# Reading a nanobody interface with Transmembrane protein 256 homolog

The target is Transmembrane protein 256 homolog from Eleutherozoa, possibly a single domain of it. The binder is a 120-residue nanobody (VHH).

Target sequence: MPAIVKPGELFVQIAGISGALAVALGAYGAHGMKNQSPEAKHTFDTASRYHFVHTLALLGIPLTNNPNLSGSLLTLGMVLFSGTCYFSALTGSTALNRLAPIGGMTLIAGWASMALGNLR

Starting nanobody: QVQLQESGGGLVQPGGSLRLSCTASESTDGVLRMGWYRQISGKERELVARIALVDDATDYSDSVKGRFTITRDNTKNTVYLQMNSLKRGDTAVYYCNALRLPGGLLEDIWGQGTQVTVSS

The predicted pose of the binder on its target:
């Protein structure tokens, strides 16, 4: 059994795990959030949408010229943005809210690195 | 297993006050938030107030903002809902809720409910 995974394949594995979590959290959102405030439901839905979109984006990382950079930026940004939004929606706490803009900027950098990867 | 016990409901005249209590049967470790929901006859259950256990941040529905206050006594595993300036529209069954994360899955725990009736 190989113990080494190529960098692009690692992010496909991460996407698999992330996708399963996104489905599980989406099920909670459909059943466990229906009696919540509109603001909490909106925040949760935003978290779920970014979670799914960027999970799928990780499947494209093997096609990039710099999969470690692009994949890490997308993964970190997804965790910071969607994770913060999930936390806020589920708990009502604002303790982590500063991380959401940082996550968003990290995601932008990840996408940009995919577009610019052929220059390096 | 965490169980929730509500108390403090009853009959009150418009403009009156009540304090609801909800006590968890055991430690609130792993509980992300606690709160109060209500079900007005013929309507869906709706959020009234919640408190995040990580930082005590509170969230209120617009219909009760300024009149109801949620507080927590961590030493007694108890949350309180102080209801002031009660209106006939506040008549409902009030449920205590806790959201917890035992072993990685989100679970809502509900109390049995306590009737609050505002009538003259």
């Amino acid at each position: 059994m190989p113990a080494i995974v190529k960098p692009g394949e690692l992010f496909v594995q991460i996407a698999g795990i992330s996708g399963a979590l996104a489905v599980a959290l989406g099920a909670y959102g459909a059943h466990g959030m229906k009696n919540q405030s509109p603001e909490a439901k909106h925040t949760f839905d935003t978290a779920s949408r970014y979670h799914f979109v960027h999970t799928l984006a990780l499947l494209g990382i093997p096609l990039t010229n710099n999969p470690n950079l692009s994949g890490s930026l997308l993964t970190l940004g997804m965790v910071l943005f969607s994770g913060t939004c999930y936390f806020s929606a589920l708990t009502g706490s604002t303790a982590l809210n500063r991380l959401a803009p940082i996550g968003g900027m990290t995601l932008i950098a990840g996408w940009a690195s995919m577009a610019l990867g052929n220059l390096r | 297993q965490v169980q929730l016990q509500e108390s403090g409901g009853g009959l009150v005249q418009p403009g009156g006050s009540l304090r609801l209590s909800c006590t968890a049967s055991e430690s609130t470790d792993g509980v992300l938030r606690m709160g109060w929901y209500r079900q007005i006859s013929g309507k869906e259950r709706e959020l009234v107030a919640r408190i995040a256990l990580v930082d005590d941040a509170t969230d209120y529905s617009d219909s009760v903002k300024g009149r109801f206050t949620i507080t927590r006594d961590n030493t007694k595993n108890t949350v309180y809902l102080q209801m002031n300036s009660l209106k006939r529209g506040d008549t409902a069954v009030y449920y205590c809720n806790a959201l917890r994360l035992p072993g990685g899955l989100l679970e809502d725990i509900w109390g049995q409910g306590t009737q609050v009736t505002v009538s003259s």

The site has two parts. One includes the target's helical L25, Y28 and G32 and loop residues N35 to S37. The other runs from helical F87 to T91 into the loop G92 to A95. Numbering is sequential along each chain, not by an antibody scheme. All structures and outcomes here come from computational prediction, and real binding may differ.

At the start, the binder's CDR1 rests L32 against target T91, while R33 hydrogen-bonds to the backbone of target L90. Framework Y37 meets target N35 and Q36. In CDR2, R50 bonds to target Q36 and the A89 backbone, A52 lies against target T91 and S93, and D55 bonds to S93. In CDR3, L99 and L106 cover target Y28 and L90, and D108 bonds to Y28.

Each candidate is built on, and compared with, the baseline: the best design up to that point.

## 1. L53Y and G104L

Together, L53Y in CDR2 and G104L in CDR3 are superior by the score. Neither position holds a lasting contact with the target, before or after. Elsewhere, binder R45 settles against target N35, while the L32 contact with target T91, the R33 bond to the L90 backbone and D55's packing against S93 disappear. The larger side chains may act indirectly through loop shape, but neither can be credited alone. Both enter the baseline.

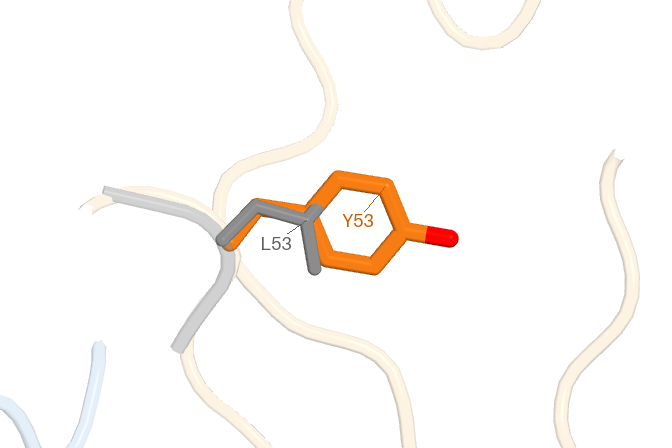
L53Y, with the old side chain in gray and the new in orange; target residues, blue in these close-ups, are too distant to appear here. Each close-up shows one of several predicted models, with close polar atoms joined by dashes; the text goes by what most predictions agree on, which may be fewer bonds.

## 2. E107G

The calculation disfavors E107G. This CDR3 position has no consistent target contact in either form, but its neighbors rearrange. Binder L104 replaces L106 against target Y28 and L90, and R33 trades its baseline bond to target Q36 for one to the L90 backbone. Glycine's flexibility may let the loop slip into a less suitable arrangement. E107 stays.

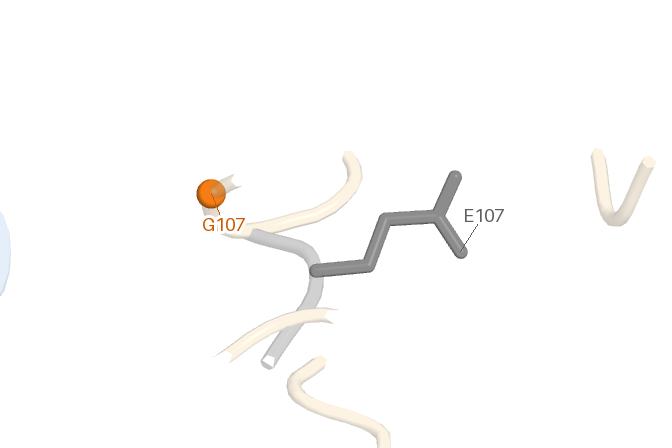
E107G, with no target residue near enough to draw.

## 3. D59I and D108N

The pair D59I and D108N is far inferior by the score. In the baseline, D59 in CDR2 only grazes target S37, while D108 accepts a hydrogen bond from target Y28. The candidate cannot be placed reliably on the target. Asparagine keeps aspartate's size but loses its charge, which could weaken that bond, although D59I may also be responsible. Neither change is kept.

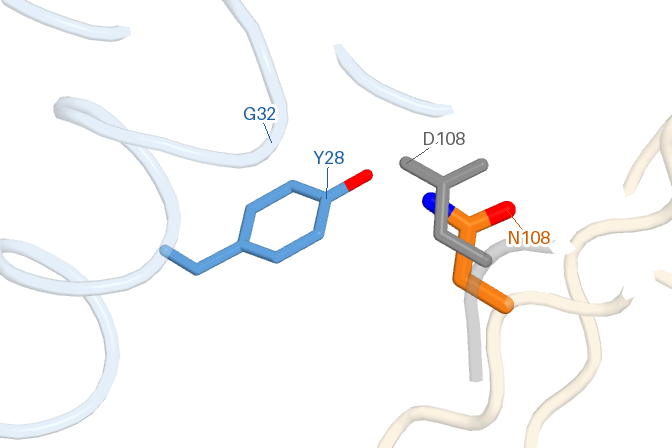
D108N beside target Y28 and G32.

## 4. P102A

P102A is favored by the calculation. Neither proline nor alanine at this CDR3 position engages the target persistently. However, binder D108 now lies against target Y28 as well as bonding to it, and R33 gains a bond to the target L90 backbone in this model. Removing proline's backbone restraint may let CDR3 settle more comfortably. A102 joins the baseline.

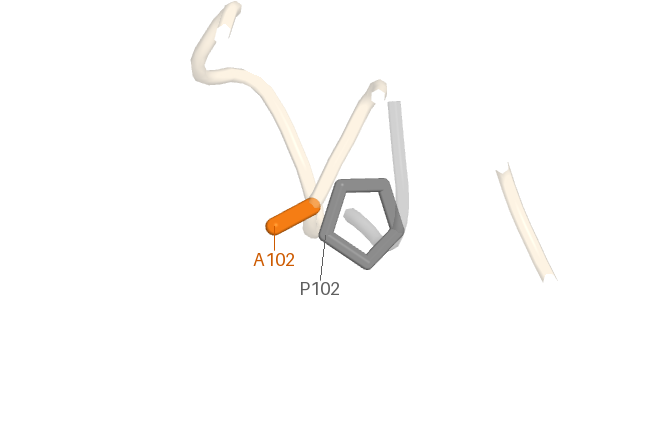
P102A, with no target residue within drawing range.

## 5. D108L

D108L is strongly disfavored. The aspartate both bonds to target Y28 and sits against it, and with leucine the prediction finds no dependable binding arrangement. Leucine has a similar branched shape but cannot accept a hydrogen bond from the tyrosine hydroxyl. This suggests that the carboxylate matters more than filling the space. D108 is retained.

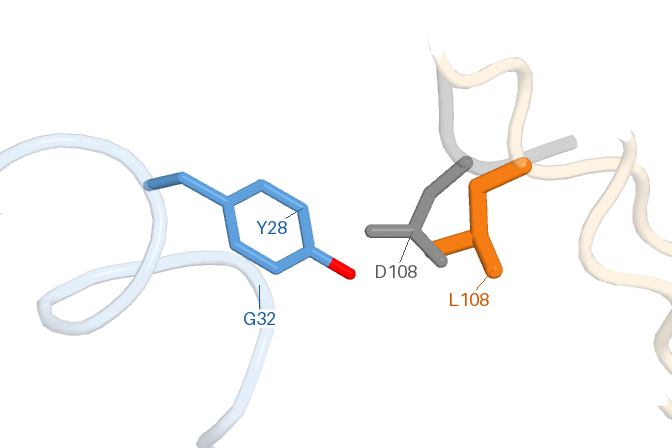
D108L with target Y28 and G32.

## 6. A52L

By the score, A52L is far inferior. The methyl group of A52, in CDR2, fits against target T91 and S93, where the helix gives way to a loop. With leucine, the binder's placement becomes uncertain. The likely reason is crowding, since a close approach suited to alanine may leave no room for three more carbons. The baseline keeps A52.

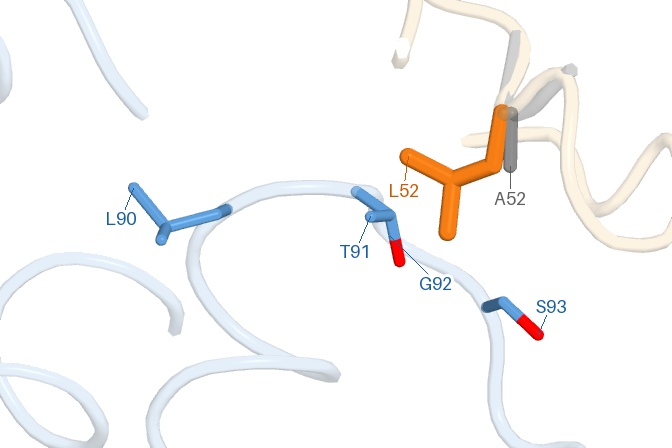
A52L, overlaid on the earlier design's pose, with target L90, T91, G92 and S93.

## 7. T28I

The binder change T28I, in CDR1, is superior by the score. Neither residue makes a sustained target contact, and no contacts are gained or lost elsewhere. Isoleucine keeps threonine's branching while replacing its hydroxyl with hydrocarbon, but the contacts do not explain the improvement. I28 is carried forward.

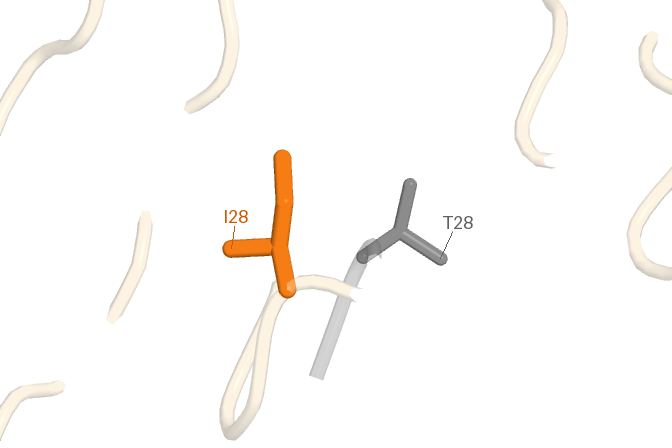
Binder T28I, with no target residue close enough to show.

## 8. D108F

The calculation strongly disfavors D108F. The aspartate's bond and close fit to target Y28 give way to a complex with no trustworthy geometry. An aromatic ring could in principle stack with tyrosine, but phenylalanine, like leucine, lacks the carboxylate that this spot appears to need. The baseline stands.

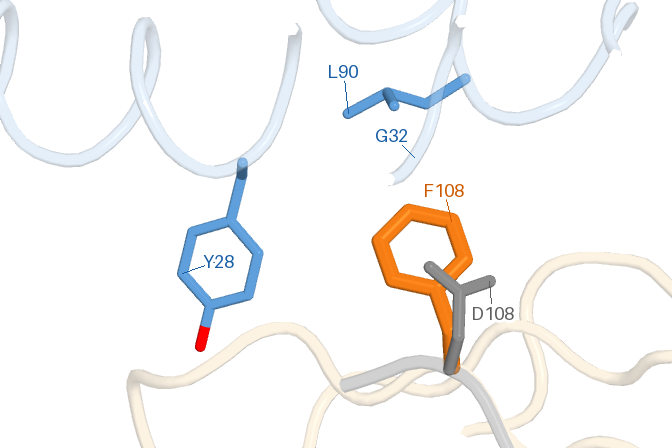
D108F near target Y28, G32 and L90.

## 9. V54A and D55E

Combining V54A and D55E in CDR2 is far inferior by the score. Baseline V54 lies against target F87, whereas alanine only brushes F87 and S93. E55 preserves the hydrogen bond to target S93 and also rests against it, but binder R33 loses its bond to target Q36.

Keeping one hydrogen bond is therefore not enough. Reduced hydrophobic contact, a longer acid that shifts the loop, or both could explain the result. Both changes are dropped.

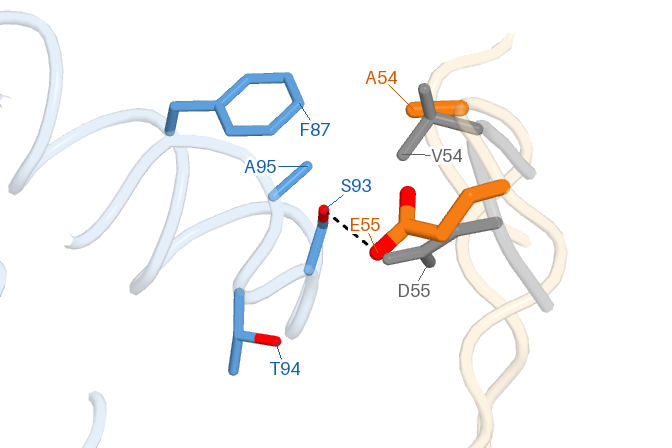
D55E and V54A with target F87, S93, T94 and A95.

## 10. R33Y

R33Y is strongly disfavored by the calculation. In the current baseline, this CDR1 arginine bonds to target Q36 and lies along T91, linking the two parts of the site. The tyrosine variant has no well-defined position on the target. A rigid ring probably cannot reproduce arginine's flexible reach and hydrogen-bond donors. R33 remains.

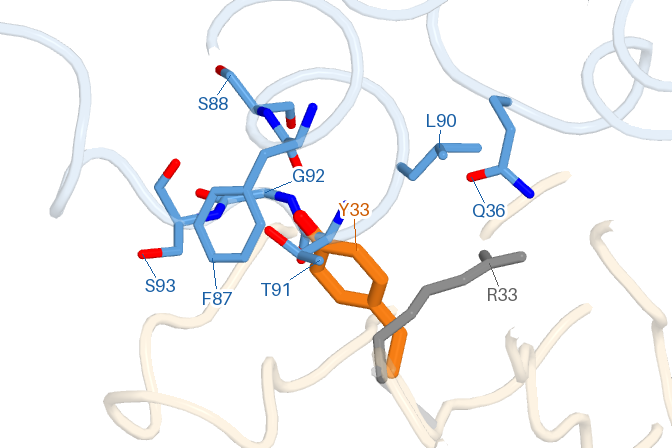
R33Y, superimposed on the earlier design's pose, with target Q36, F87, S88, L90, T91, G92 and S93.

## 11. L32R

L32R proves far inferior by the score. Binder L32 has only a glancing contact with target T91, yet arginine leaves the predicted complex unreliable. So light a contact hardly explains the loss. The leucine may instead support CDR1 and position neighboring R33, a role poorly suited to a long, charged side chain. L32 is kept.

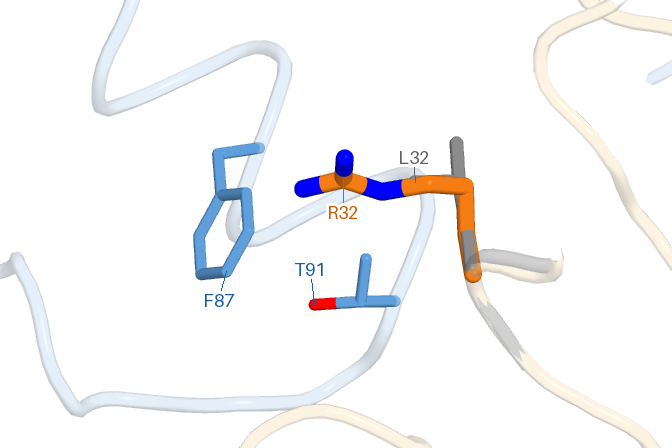
L32R, placed on the earlier design's pose, with target F87 and T91.

## 12. L106I

L106I is inferior by the score. Isoleucine still contacts target Y28 and L90, as leucine does, but binder D108 no longer nestles against Y28. The two side chains have the same composition, so shape is the likely cause: branching nearer the backbone may disturb the local fit of CDR3. The baseline retains L106.

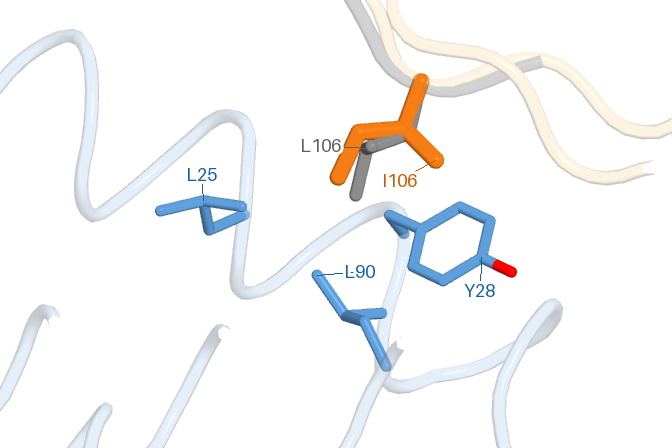
L106I with target L25, Y28 and L90.

## 13. R33S

The calculation heavily disfavors R33S. Arginine reaches target Q36 and T91, while the serine variant cannot be docked with confidence. Serine can form hydrogen bonds, but it is probably too short to span this gap. Together with R33Y, this suggests that a hydroxyl is no substitute for arginine, whether on a small residue or a large one. The change is discarded.

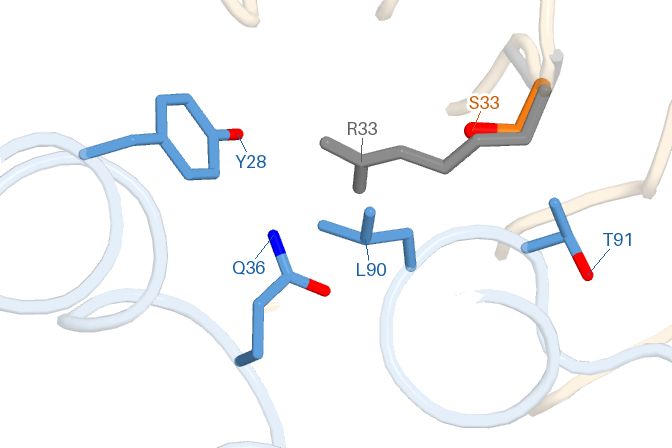
R33S, overlaid on the earlier design's pose, with target Y28, Q36, L90 and T91.

## 14. R50Y and L99N

R50Y with L99N is far inferior by the score. Baseline R50 bonds to target Q36 and the A89 backbone, and L99 covers target Y28 and L90. No convincing complex emerges for the candidate. One change removes a versatile hydrogen-bond donor, and the other puts a polar amide on a hydrophobic patch. Either could account for the loss, and neither is adopted.

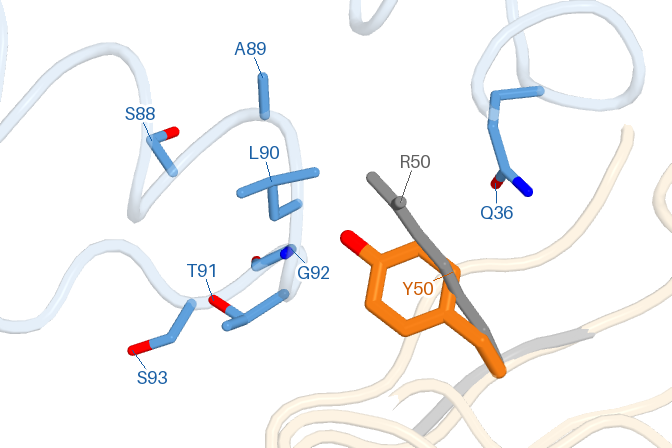
R50Y, set on the earlier design's pose, with target Q36, S88, A89, L90, T91, G92 and S93.

## 15. R33G

R33G is strongly disfavored. Glycine removes the side chain that meets target Q36 and T91, and the binder's orientation becomes unresolved. Bulk alone cannot explain the results at this position, because large, small and absent side chains all fare poorly. Arginine's combination of length, charge and donors is the likelier requirement, and R33 stays.

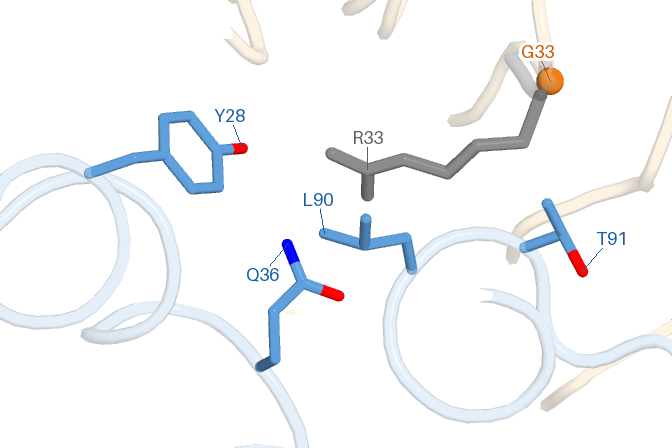
R33G, superimposed on the earlier design's pose, with target Y28, Q36, L90 and T91.

## 16. L32T and L99Y

The score places L32T with L99Y far below the baseline. Binder L32 skims target T91 and L99 fits against target Y28 and L90, but the candidate has no credible placement. Threonine may support CDR1 less well, or tyrosine may be too bulky for the patch. The effects cannot be separated, and both leucines remain.

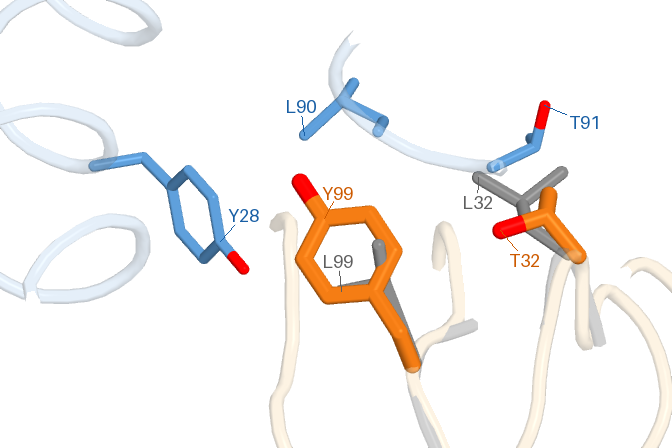
L99Y and L32T, overlaid on the earlier design's pose, with target Y28, L90 and T91.

## 17. D55Q

D55Q is far inferior by the score. Aspartate's hydrogen bond to target S93 is replaced by faint contacts with S93 and A95. Binder A57 moves against target S93, and R33 loses its bond to target Q36, as it does in the candidate containing D55E. Both replacements are longer than aspartate, suggesting that a short reach here helps keep the wider interface aligned. D55 is retained.

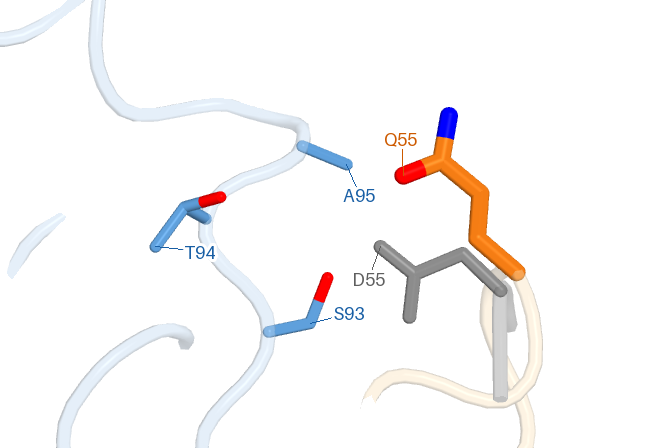
D55Q with target S93, T94 and A95.

## 18. R33Y and D108I

The calculation strongly disfavors R33Y together with D108I. The arginine that meets target Q36 and T91 and the aspartate that meets target Y28 are both removed, and no reliable arrangement is found. R33Y already fares this poorly alone, so the candidate says little about isoleucine, except that it offers no rescue. The baseline is unchanged.

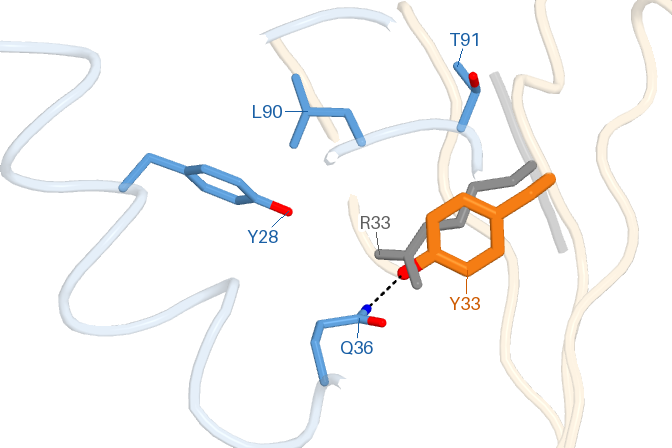
R33Y with target Y28, Q36, L90 and T91.

## The resulting design

The best design is candidate 7, which carries T28I, L53Y, P102A and G104L. It is far superior to the start by the score, and its predicted interface is moderately confident.

Final nanobody: QVQLQESGGGLVQPGGSLRLSCTASESIDGVLRMGWYRQISGKERELVARIAYVDDATDYSDSVKGRFTITRDNTKNTVYLQMNSLKRGDTAVYYCNALRLAGLLLEDIWGQGTQVTVSS

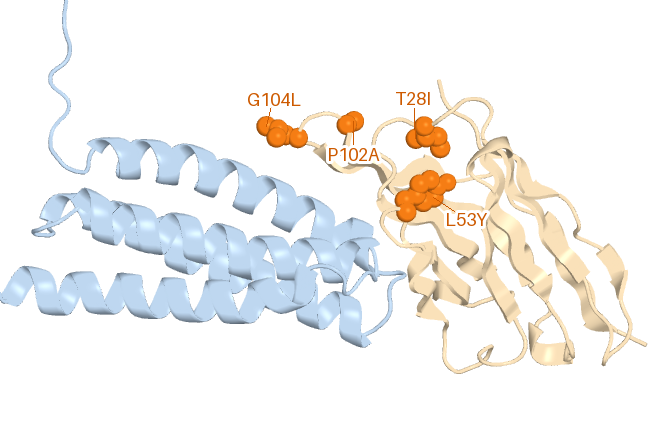
The final complex, with the target in pale blue, the binder in pale orange and side chains that differ from the start as orange spheres.

## What this target wants from a binder

The predictions favor a mixed polar and hydrophobic interface. Single changes support arginine at binder position 33 to link target Q36 and T91, aspartate at 108 for target Y28, and a short acid at 55 for target S93. They also favor a small residue at 52, leucine over isoleucine at 106 against target Y28 and L90, and leucine over arginine at 32.

Binder R50 supplies hydrogen bonds to target Q36 and A89, L99 adds hydrophobic cover for Y28 and L90, and V54 meets F87. These are changed only in pairs, so their individual importance is less certain. Framework Y37, R45 and the L47 backbone engage the target's N35–Q36 loop but are untested.

The calculation disfavors removing the charged hydrogen-bonding groups, enlarging position 52, lengthening position 55 and placing glycine at 107. Every retained change lies at a loop position without lasting target contact. For this design, the predictions favor preserving the contacting side chains and adjusting the loops around them.